Side-chain swaps in a minibinder against Nmd3

The target is an Nmd3 N-terminal domain-containing protein from Archaeoglobi.

Target sequence: MHPAKVQLRGFGGREIENLLKATNAEVLKVKEGVDLYFSDVNDARFFISKLKRIFRVRIKMSTESMGFKSRGKYLFVYCLRREK

Starting binder sequence: MSREPIVISAGGRYFIFRPLPNGVEVESDMPPRDQRRALRYLRRRAREAGDEKTADAIQAMIEEVEAQEQ

The two are predicted to dock like this:
Amino acid sequence: MHPAKVQLRGFGGREIENLLKATNAEVLKVKEGVDLYFSDVNDARFFISKLKRIFRVRIKMSTESMGFKSRGKYLFVYCLRREK
Amino acid sequence: MSREPIVISAGGRYFIFRPLPNGVEVESDMPPRDQRRALRYLRRRAREAGDEKTADAIQAMIEEVEAQEQ
Repeated sequence: MHPAKVQLRGFGGREIENLLKATNAEVLKVKEGVDLYFSDVNDARFFISKLKRIFRVRIKMSTESMGFKSRGKYLFVYCLRREK
Repeated sequence: MSREPIVISAGGRYFIFRPLPNGVEVESDMPPRDQRRALRYLRRRAREAGDEKTADAIQAMIEEVEAQEQ
């Protein structure tokens, strides 16, 4: 399984509170918003799917190399920015 | 290596692709099928240019788009 990082930007703290409580990610509050660290990318995908059903978001996806090729392991970073 | 972003616009939708030193970055509001089509095109161009690292990273992104459809 691959780890994944989800960055939440432009959300109010109260509007996502229940989603954050329900996740098994490590939650880190930063100046720009909230960063979530998942040990399993499937859990990240599930979280993103739930969030997309509630909010209109813009999603930027990137890979981060950890010395692995595309048919090996990549760390995915998902930046979700709330749209108004 | 950093490169200029590739921007594809169609039907009021966008697809922005940026090669990164250690991978690739995609931002798009296109349906998943259109995103995969754009990524397959970019993967072919990367392979034709001999840039197998970028091509492999694009393949990982295609698989991620497919995984999110499930």

Every structure here is computed, and every verdict on binding is drawn from those models rather than from measurement.

1. What happens when D56N/A57S/E64S enters the starting binder's second helix? It is predicted to destabilize the complex severely. In the starting design, our reference, binder Glu64 forms a salt bridge with target Arg45, hydrogen-bonds to target Tyr78 and rests against that ring and Phe76. Binder Ala57 touches target Tyr74, which Asp56 only grazes. The variant has no reliable docking. Losing the long acidic side chain is a plausible cause, but the swaps cannot be judged separately.

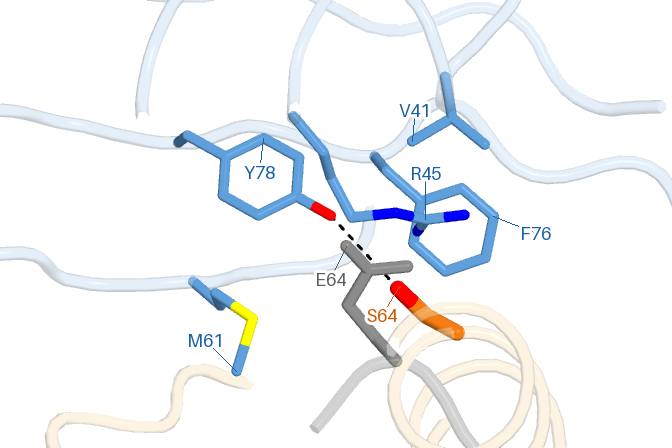
The E64S swap near target Arg45, Phe76 and Tyr78, with the old side chain gray, the new one orange and target residues blue. In every panel, a dashed line is a polar contact in that particular model; only those that persist from model to model count as bonds in the text.

2. How does A60E, in the same helix, fare? It is predicted to impair binding. Binder Ala60 lies against target Tyr74 and Phe76, whereas glutamate keeps only Phe76. A small nonpolar group probably suits this aromatic patch better than a charge that prefers water.

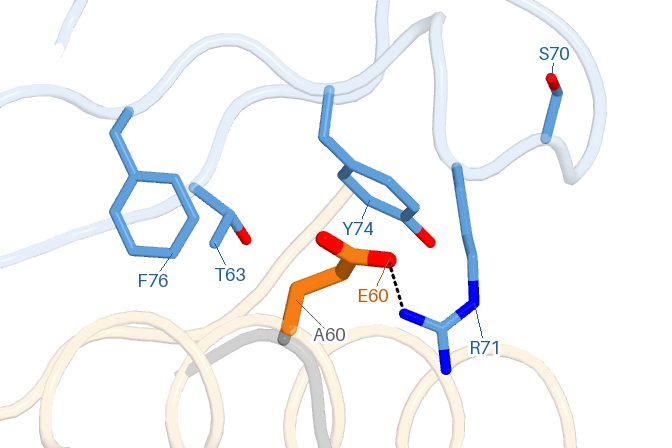
A60E beside target Thr63, Tyr74 and Phe76.

3. And E25T, on the binder's third strand? Binding is predicted to be greatly impaired. Binder Glu25 lies along target Lys60 and Ser62, and with threonine the model cannot place the binder with confidence. Threonine generally suits strands, so the trouble may be its shorter reach or the lost charge near the lysine.

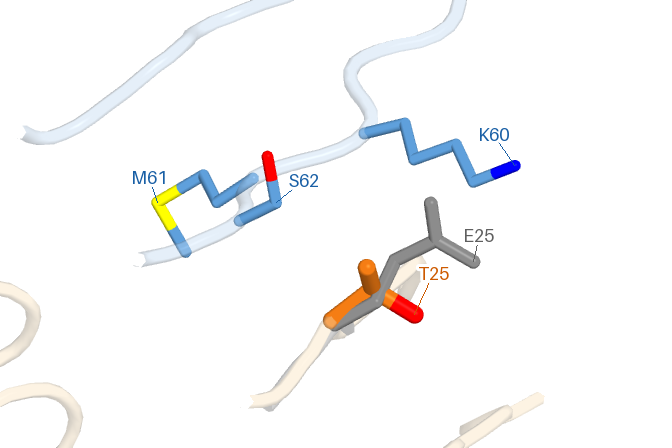
E25T with target Lys60, Met61 and Ser62.

4. What does V24M do next door? This swap is predicted to destabilize the complex badly. Binder Val24 pairs with target Thr63 through backbone hydrogen bonds, and no dependable pose remains with methionine. Either residue can offer the same backbone atoms, so the side chain may matter indirectly: valine's branched shape favors an extended strand and could hold those atoms in position.

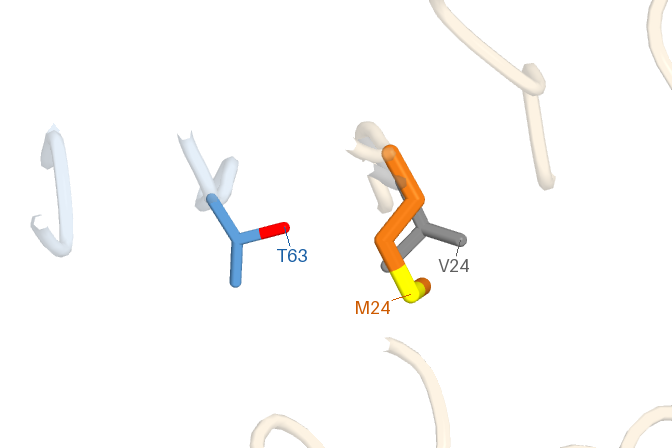
V24M next to target Thr63.

5. What about S28G, farther along that strand? The prediction is that it impairs binding. Serine and glycine alike only brush target Ile59, but other contacts shift. Binder Val26 gains contact with target Met61, while binder Ala60 and Met61 both lose target Phe76. Glycine's flexibility may let the binder settle differently, drawing its helix away from that ring.

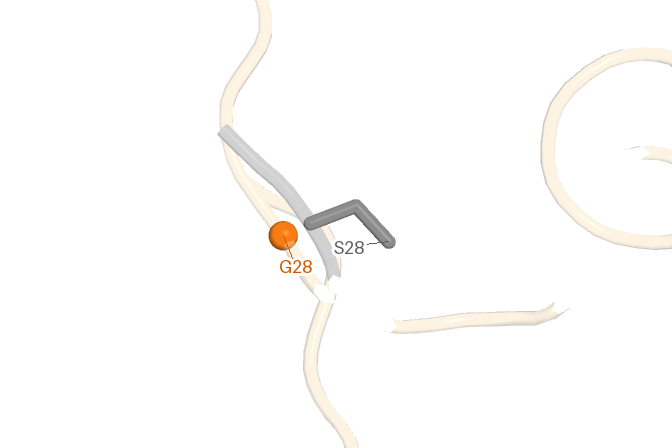
S28G, with no target residue near enough to draw.

6. What follows from L42F/A49H/V65E, spread over both binder helices? Together they are predicted to destabilize the complex greatly. Positions 42 and 49 make no lasting target contact before or after, and position 65 goes from skimming target Met61 to skimming Arg45. Yet binder Glu64 loses its salt bridge to target Arg45, and binder Ala60 and Met61 lose target Phe76. Altered packing within the binder might displace its second helix, though no single swap can be blamed.

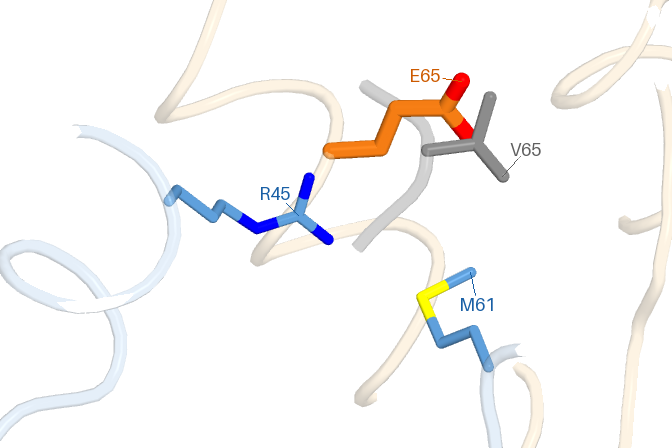
V65E near target Arg45 and Met61.

7. How does binder position 25 respond to E25Y? Binding is predicted to suffer a large impairment. Glutamate's contacts with target Lys60 and Ser62 give way to an uncertain docking. Tyrosine has plenty of reach, so shortness cannot be the whole story behind threonine's result. The site may prefer a slender, flexible side chain with a suitable polar tip.

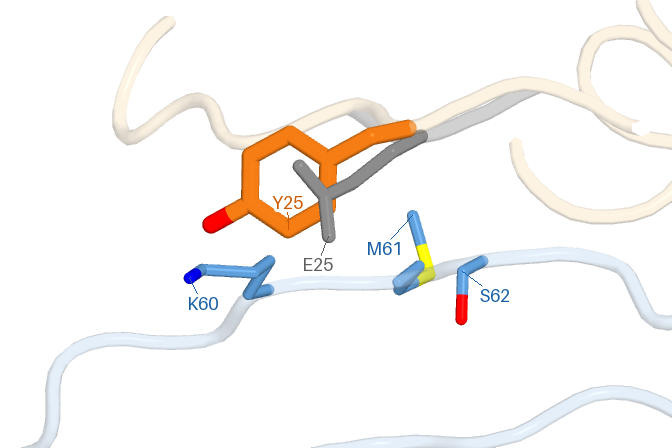
E25Y laid onto the earlier design's pose, with target Lys60, Met61 and Ser62.

8. What comes of M61F in the binder's second helix? It is predicted to destabilize the complex sharply. Binder Met61 nestles against the target's own Met61, Ser62 and Phe76, but the phenylalanine variant finds no convincing pose. Both side chains are hydrophobic, so the likelier problem is a rigid ring that cannot bend to fit the space between helix and target sheet.

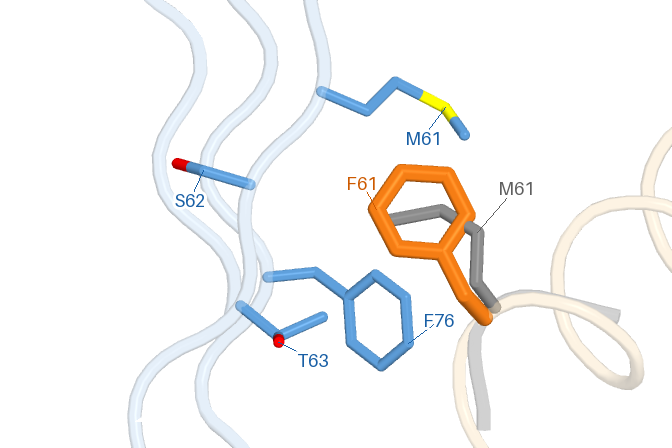
M61F among target Met61, Ser62, Thr63 and Phe76.

9. Where does F15L/R18Q/A49L leave us? Predicted binding is essentially unchanged, and the starting design stays the reference. Binder positions 15 and 18, on the second strand, and 49, on the first helix, make no sustained target contact with either set of side chains. These particular swaps seem to be absorbed away from the interface.

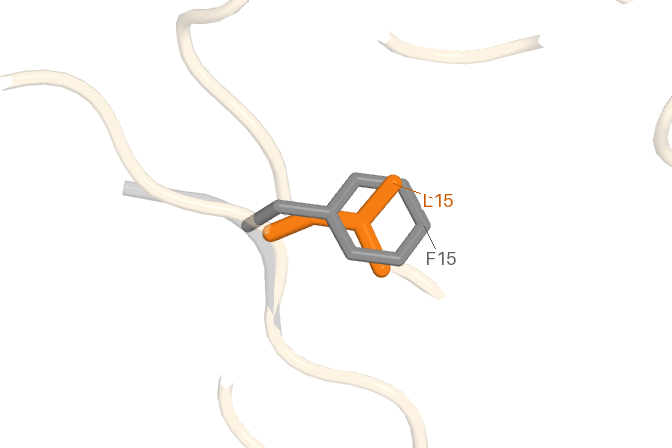
F15L, with no target residue within drawing distance.

10. What do you expect from D56E/M61Q/E64K? The combination is predicted to impair binding severely, with no trustworthy pose. Binder Asp56 hardly meets target Tyr74, but the other swaps replace substantial contacts. Glutamine puts a polar tip where methionine touched target Met61 and Phe76, and lysine brings a positive charge where glutamate paired with target Arg45. Repulsion is a reasonable suspect, though this step does not isolate it.

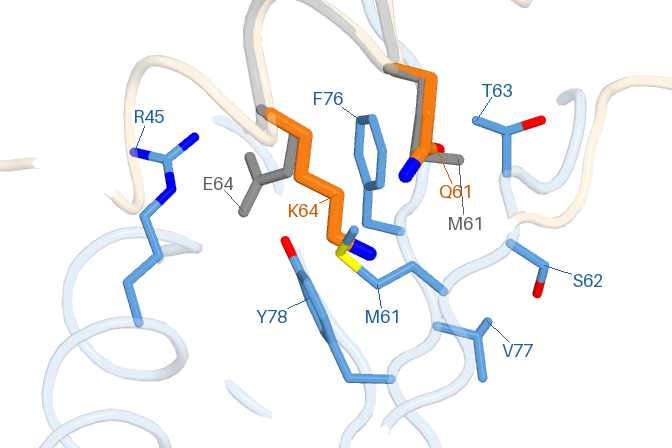
E64K/M61Q laid onto the earlier design's pose, near target Arg45, Met61, Phe76 and Tyr78.

11. And from Y14G/V24L/E25Q, on the binder's strands? A large destabilization of the complex is predicted, and the docking becomes uncertain. Binder Tyr14 only brushes target Arg58, while Val24 pairs with target Thr63 and Glu25 lies on target Lys60 and Ser62. Glycine could loosen the binder's sheet, and leucine lacks valine's branching next to the backbone. The result says little about glutamine by itself.

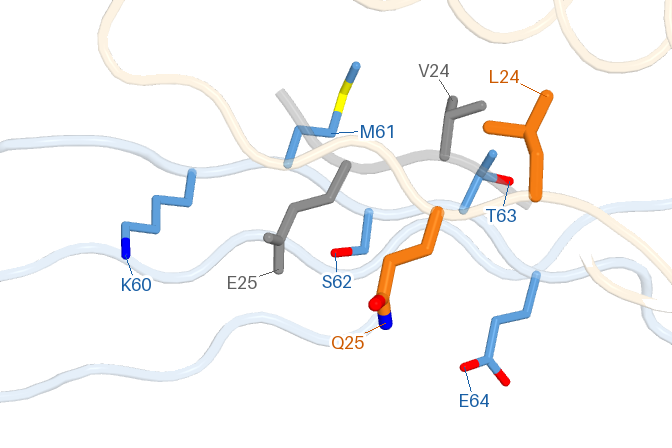
V24L/E25Q along target Lys60 through Glu64.

12. What does E64R do alone? It is predicted to destabilize the complex heavily. Binder Glu64's salt bridge to target Arg45 and hydrogen bond to Tyr78 give way to a model with no settled pose. Arginine would face a like charge and cannot accept the tyrosine's hydrogen bond as a carboxylate does. With the serine and lysine variants, this suggests that the position needs an acid.

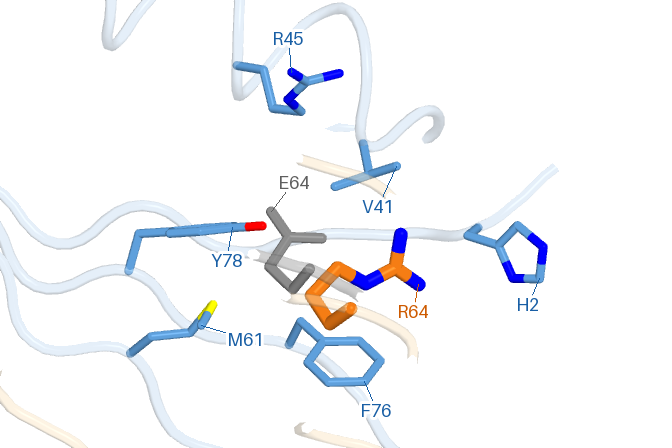
E64R facing target Val41, Arg45, Phe76 and Tyr78.

13. How does G23W/V24M/D56Y turn out? These swaps are predicted to impair binding greatly, leaving no credible placement. Binder Gly23 and Asp56 only skirt target Thr63 and Tyr74, respectively, and large rings could crowd those spots. However, V24M already gave a similar result alone, at the residue that pairs with target Thr63, so we learn little about either ring.

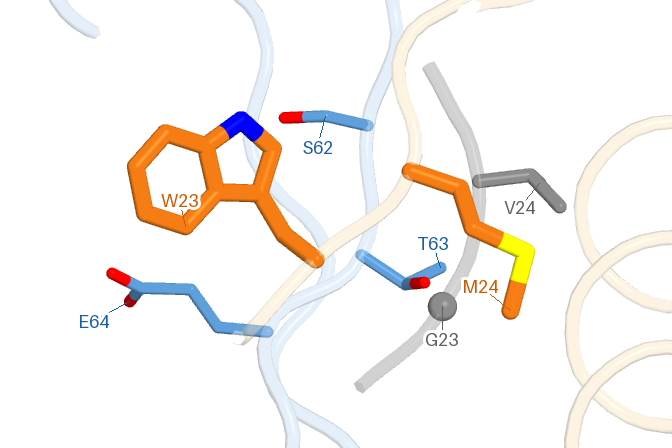
V24M/G23W beside target Ser62, Thr63 and Glu64.

14. What is the effect of M61S? It is predicted to stabilize the complex, and this variant becomes the reference. Binder position 61 exchanges its packing against target Met61, Ser62 and Phe76 for a hydrogen bond to Thr63. Binder Glu64 now touches target Met61, and binder Gln68 hydrogen-bonds to target Tyr78. There are costs: binder Val24 loses a hydrogen bond to target Thr63 while keeping its backbone pairing, and binder Ala57 and Ala60 ease off target Tyr74 and Phe76, respectively. A small hydroxyl side chain may let the helix seat better, which would also fit the result with bulky phenylalanine.

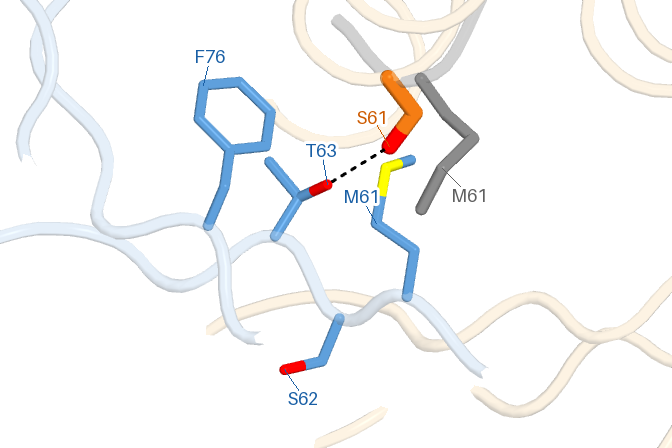
M61S with target Met61, Ser62, Thr63 and Phe76.

15. With Ser61 carried forward, what does L20A/V26T/E27D do? It is predicted to destabilize the complex markedly, and no firm pose emerges. In the reference, binder Val26 pairs with the backbone of target Met61, Glu27 leans on target Lys60, and Leu20 lightly touches target Ser62 and Glu64. Threonine adds polarity to the pairing strand, while aspartate and alanine shorten side chains. Any of these could contribute.

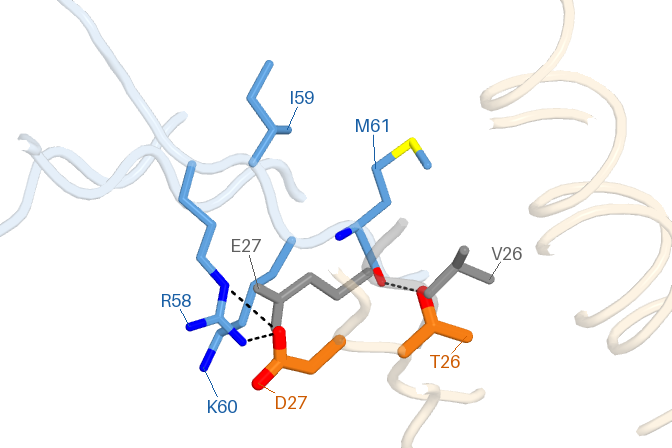
E27D/V26T along target Arg58, Ile59, Lys60 and Met61.

16. What about Q35A/A49R/S61M? Binding is predicted to be strongly impaired. Binder positions 35 and 49, in the first helix, stay clear of the target. Methionine at 61 again contacts target Met61 and Ser62, but the serine's hydrogen bond to target Thr63 disappears, as does the one from binder Gln68 to target Tyr78. This agrees with step 14, although the accompanying swaps may add to the loss.

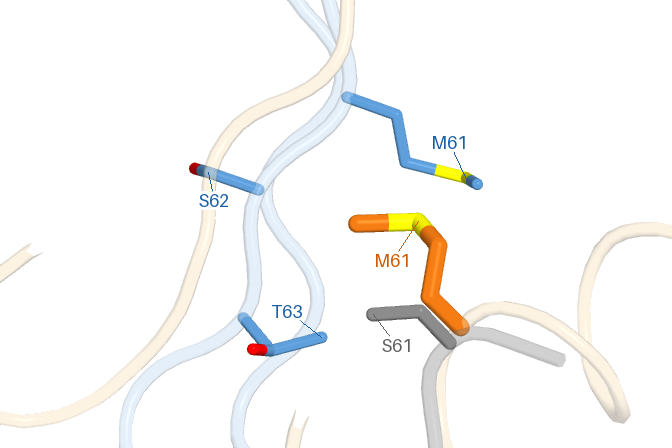
S61M near target Met61, Ser62 and Thr63.

17. How does the reference take L20S/N22G/R33E? The set is predicted to destabilize the complex substantially, with no reliable docking. Binder Asn22 pairs with the backbone of target Ser65, Leu20 sits at the fringe near target Ser62 and Glu64, and Arg33 has no persistent target contact. Glycine and serine might loosen the approach to the pairing strand, but the contacts do not single out a cause.

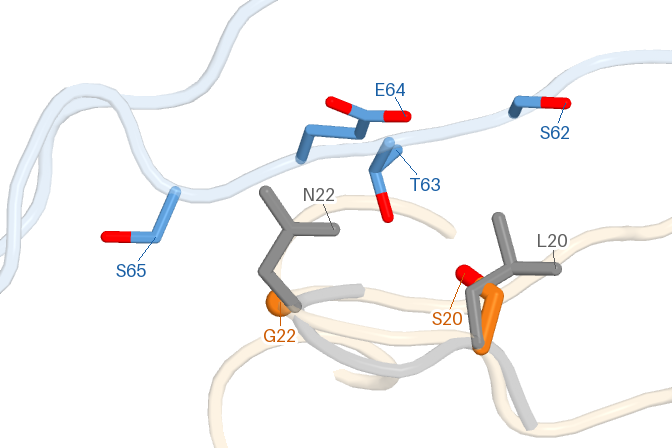
N22G/L20S beside target Ser62 through Ser65.

18. What does E25R bring? It is predicted to impair binding drastically. In this reference, binder Glu25 rests on target Ser62, and arginine leaves the pose unresolved. It is flexible but longer, and its positive charge would lie near target Lys60. As with threonine and tyrosine, a departure from glutamate's size and shape appears costly.

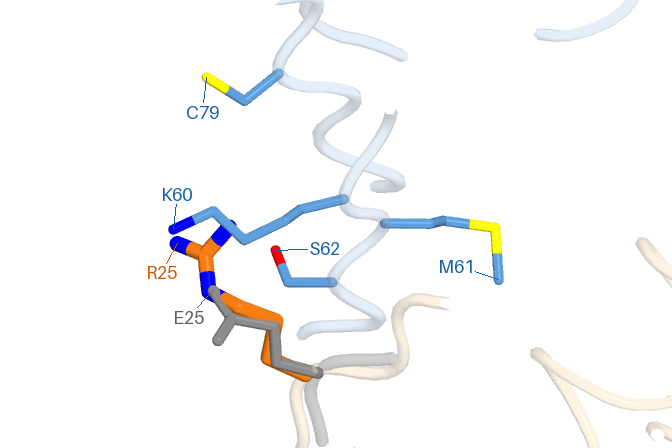
E25R laid onto the earlier design's pose, near target Lys60, Met61 and Ser62.

19. And what of G23A/E25Q/A57L? This combination is predicted to improve binding and becomes the reference. Binder Ala23 sits against target Glu64, which glycine only grazed. Gln25 keeps the contact with target Ser62 and adds a hydrogen bond, suggesting that glutamate's shape matters more than its charge. Leu57 reaches across target Thr63, Glu64, Ser65 and Tyr74, where alanine made only glancing contact. Binder Asn22 also gains a hydrogen bond to the backbone of target Ser65. The swaps share the credit, since none was tried alone.

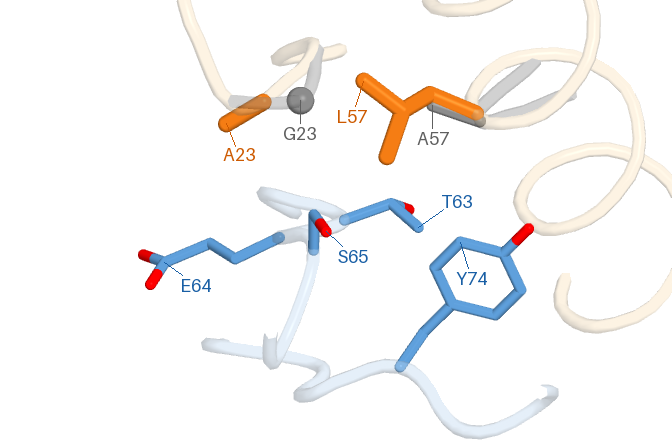
A57L/G23A against target Thr63, Glu64, Ser65 and Tyr74.

The best design overall carries G23A/E25Q/A57L/M61S. It has a confidently modelled interface and is predicted to bind far better than the start.

Final binder sequence: MSREPIVISAGGRYFIFRPLPNAVQVESDMPPRDQRRALRYLRRRAREAGDEKTADLIQASIEEVEAQEQ

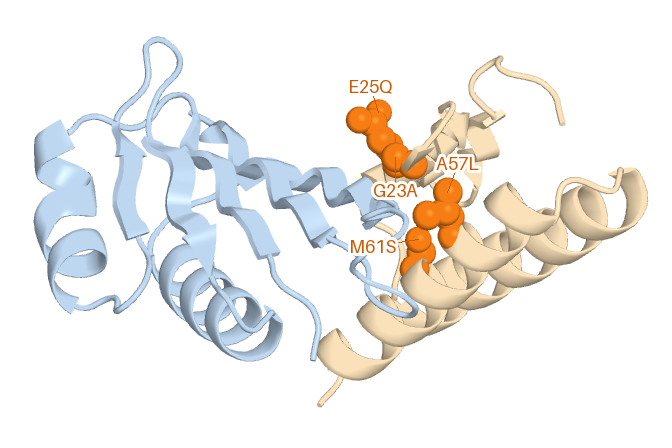
The whole final complex, with the target pale blue, the binder pale orange and side chains that differ from the start as orange spheres.

So what does this target want? The predictions favor a binder strand whose Asn22, Val24 and Val26 pair with the backbone of target Ser65, Thr63 and Met61. Along it, they favor valine at 24, glutamine or glutamate at 25 facing target Ser62, and Glu27 beside target Arg58 and Lys60. On the binder's helix, they favor an acid at 64 for target Arg45 and Tyr78, a small hydroxyl at 61 for target Thr63, and alanine at 60 against target Tyr74. Binder Ala67 and Gln68 extend the contact to target Arg45 and Tyr78, while Leu57 and Ala23 add nonpolar packing, supported only in combination with Gln25.

The models argue against a positive charge at binder position 64, a bulky side chain at 61, glutamate at 60, methionine at 24, glycine at 28, and threonine, tyrosine or arginine at 25.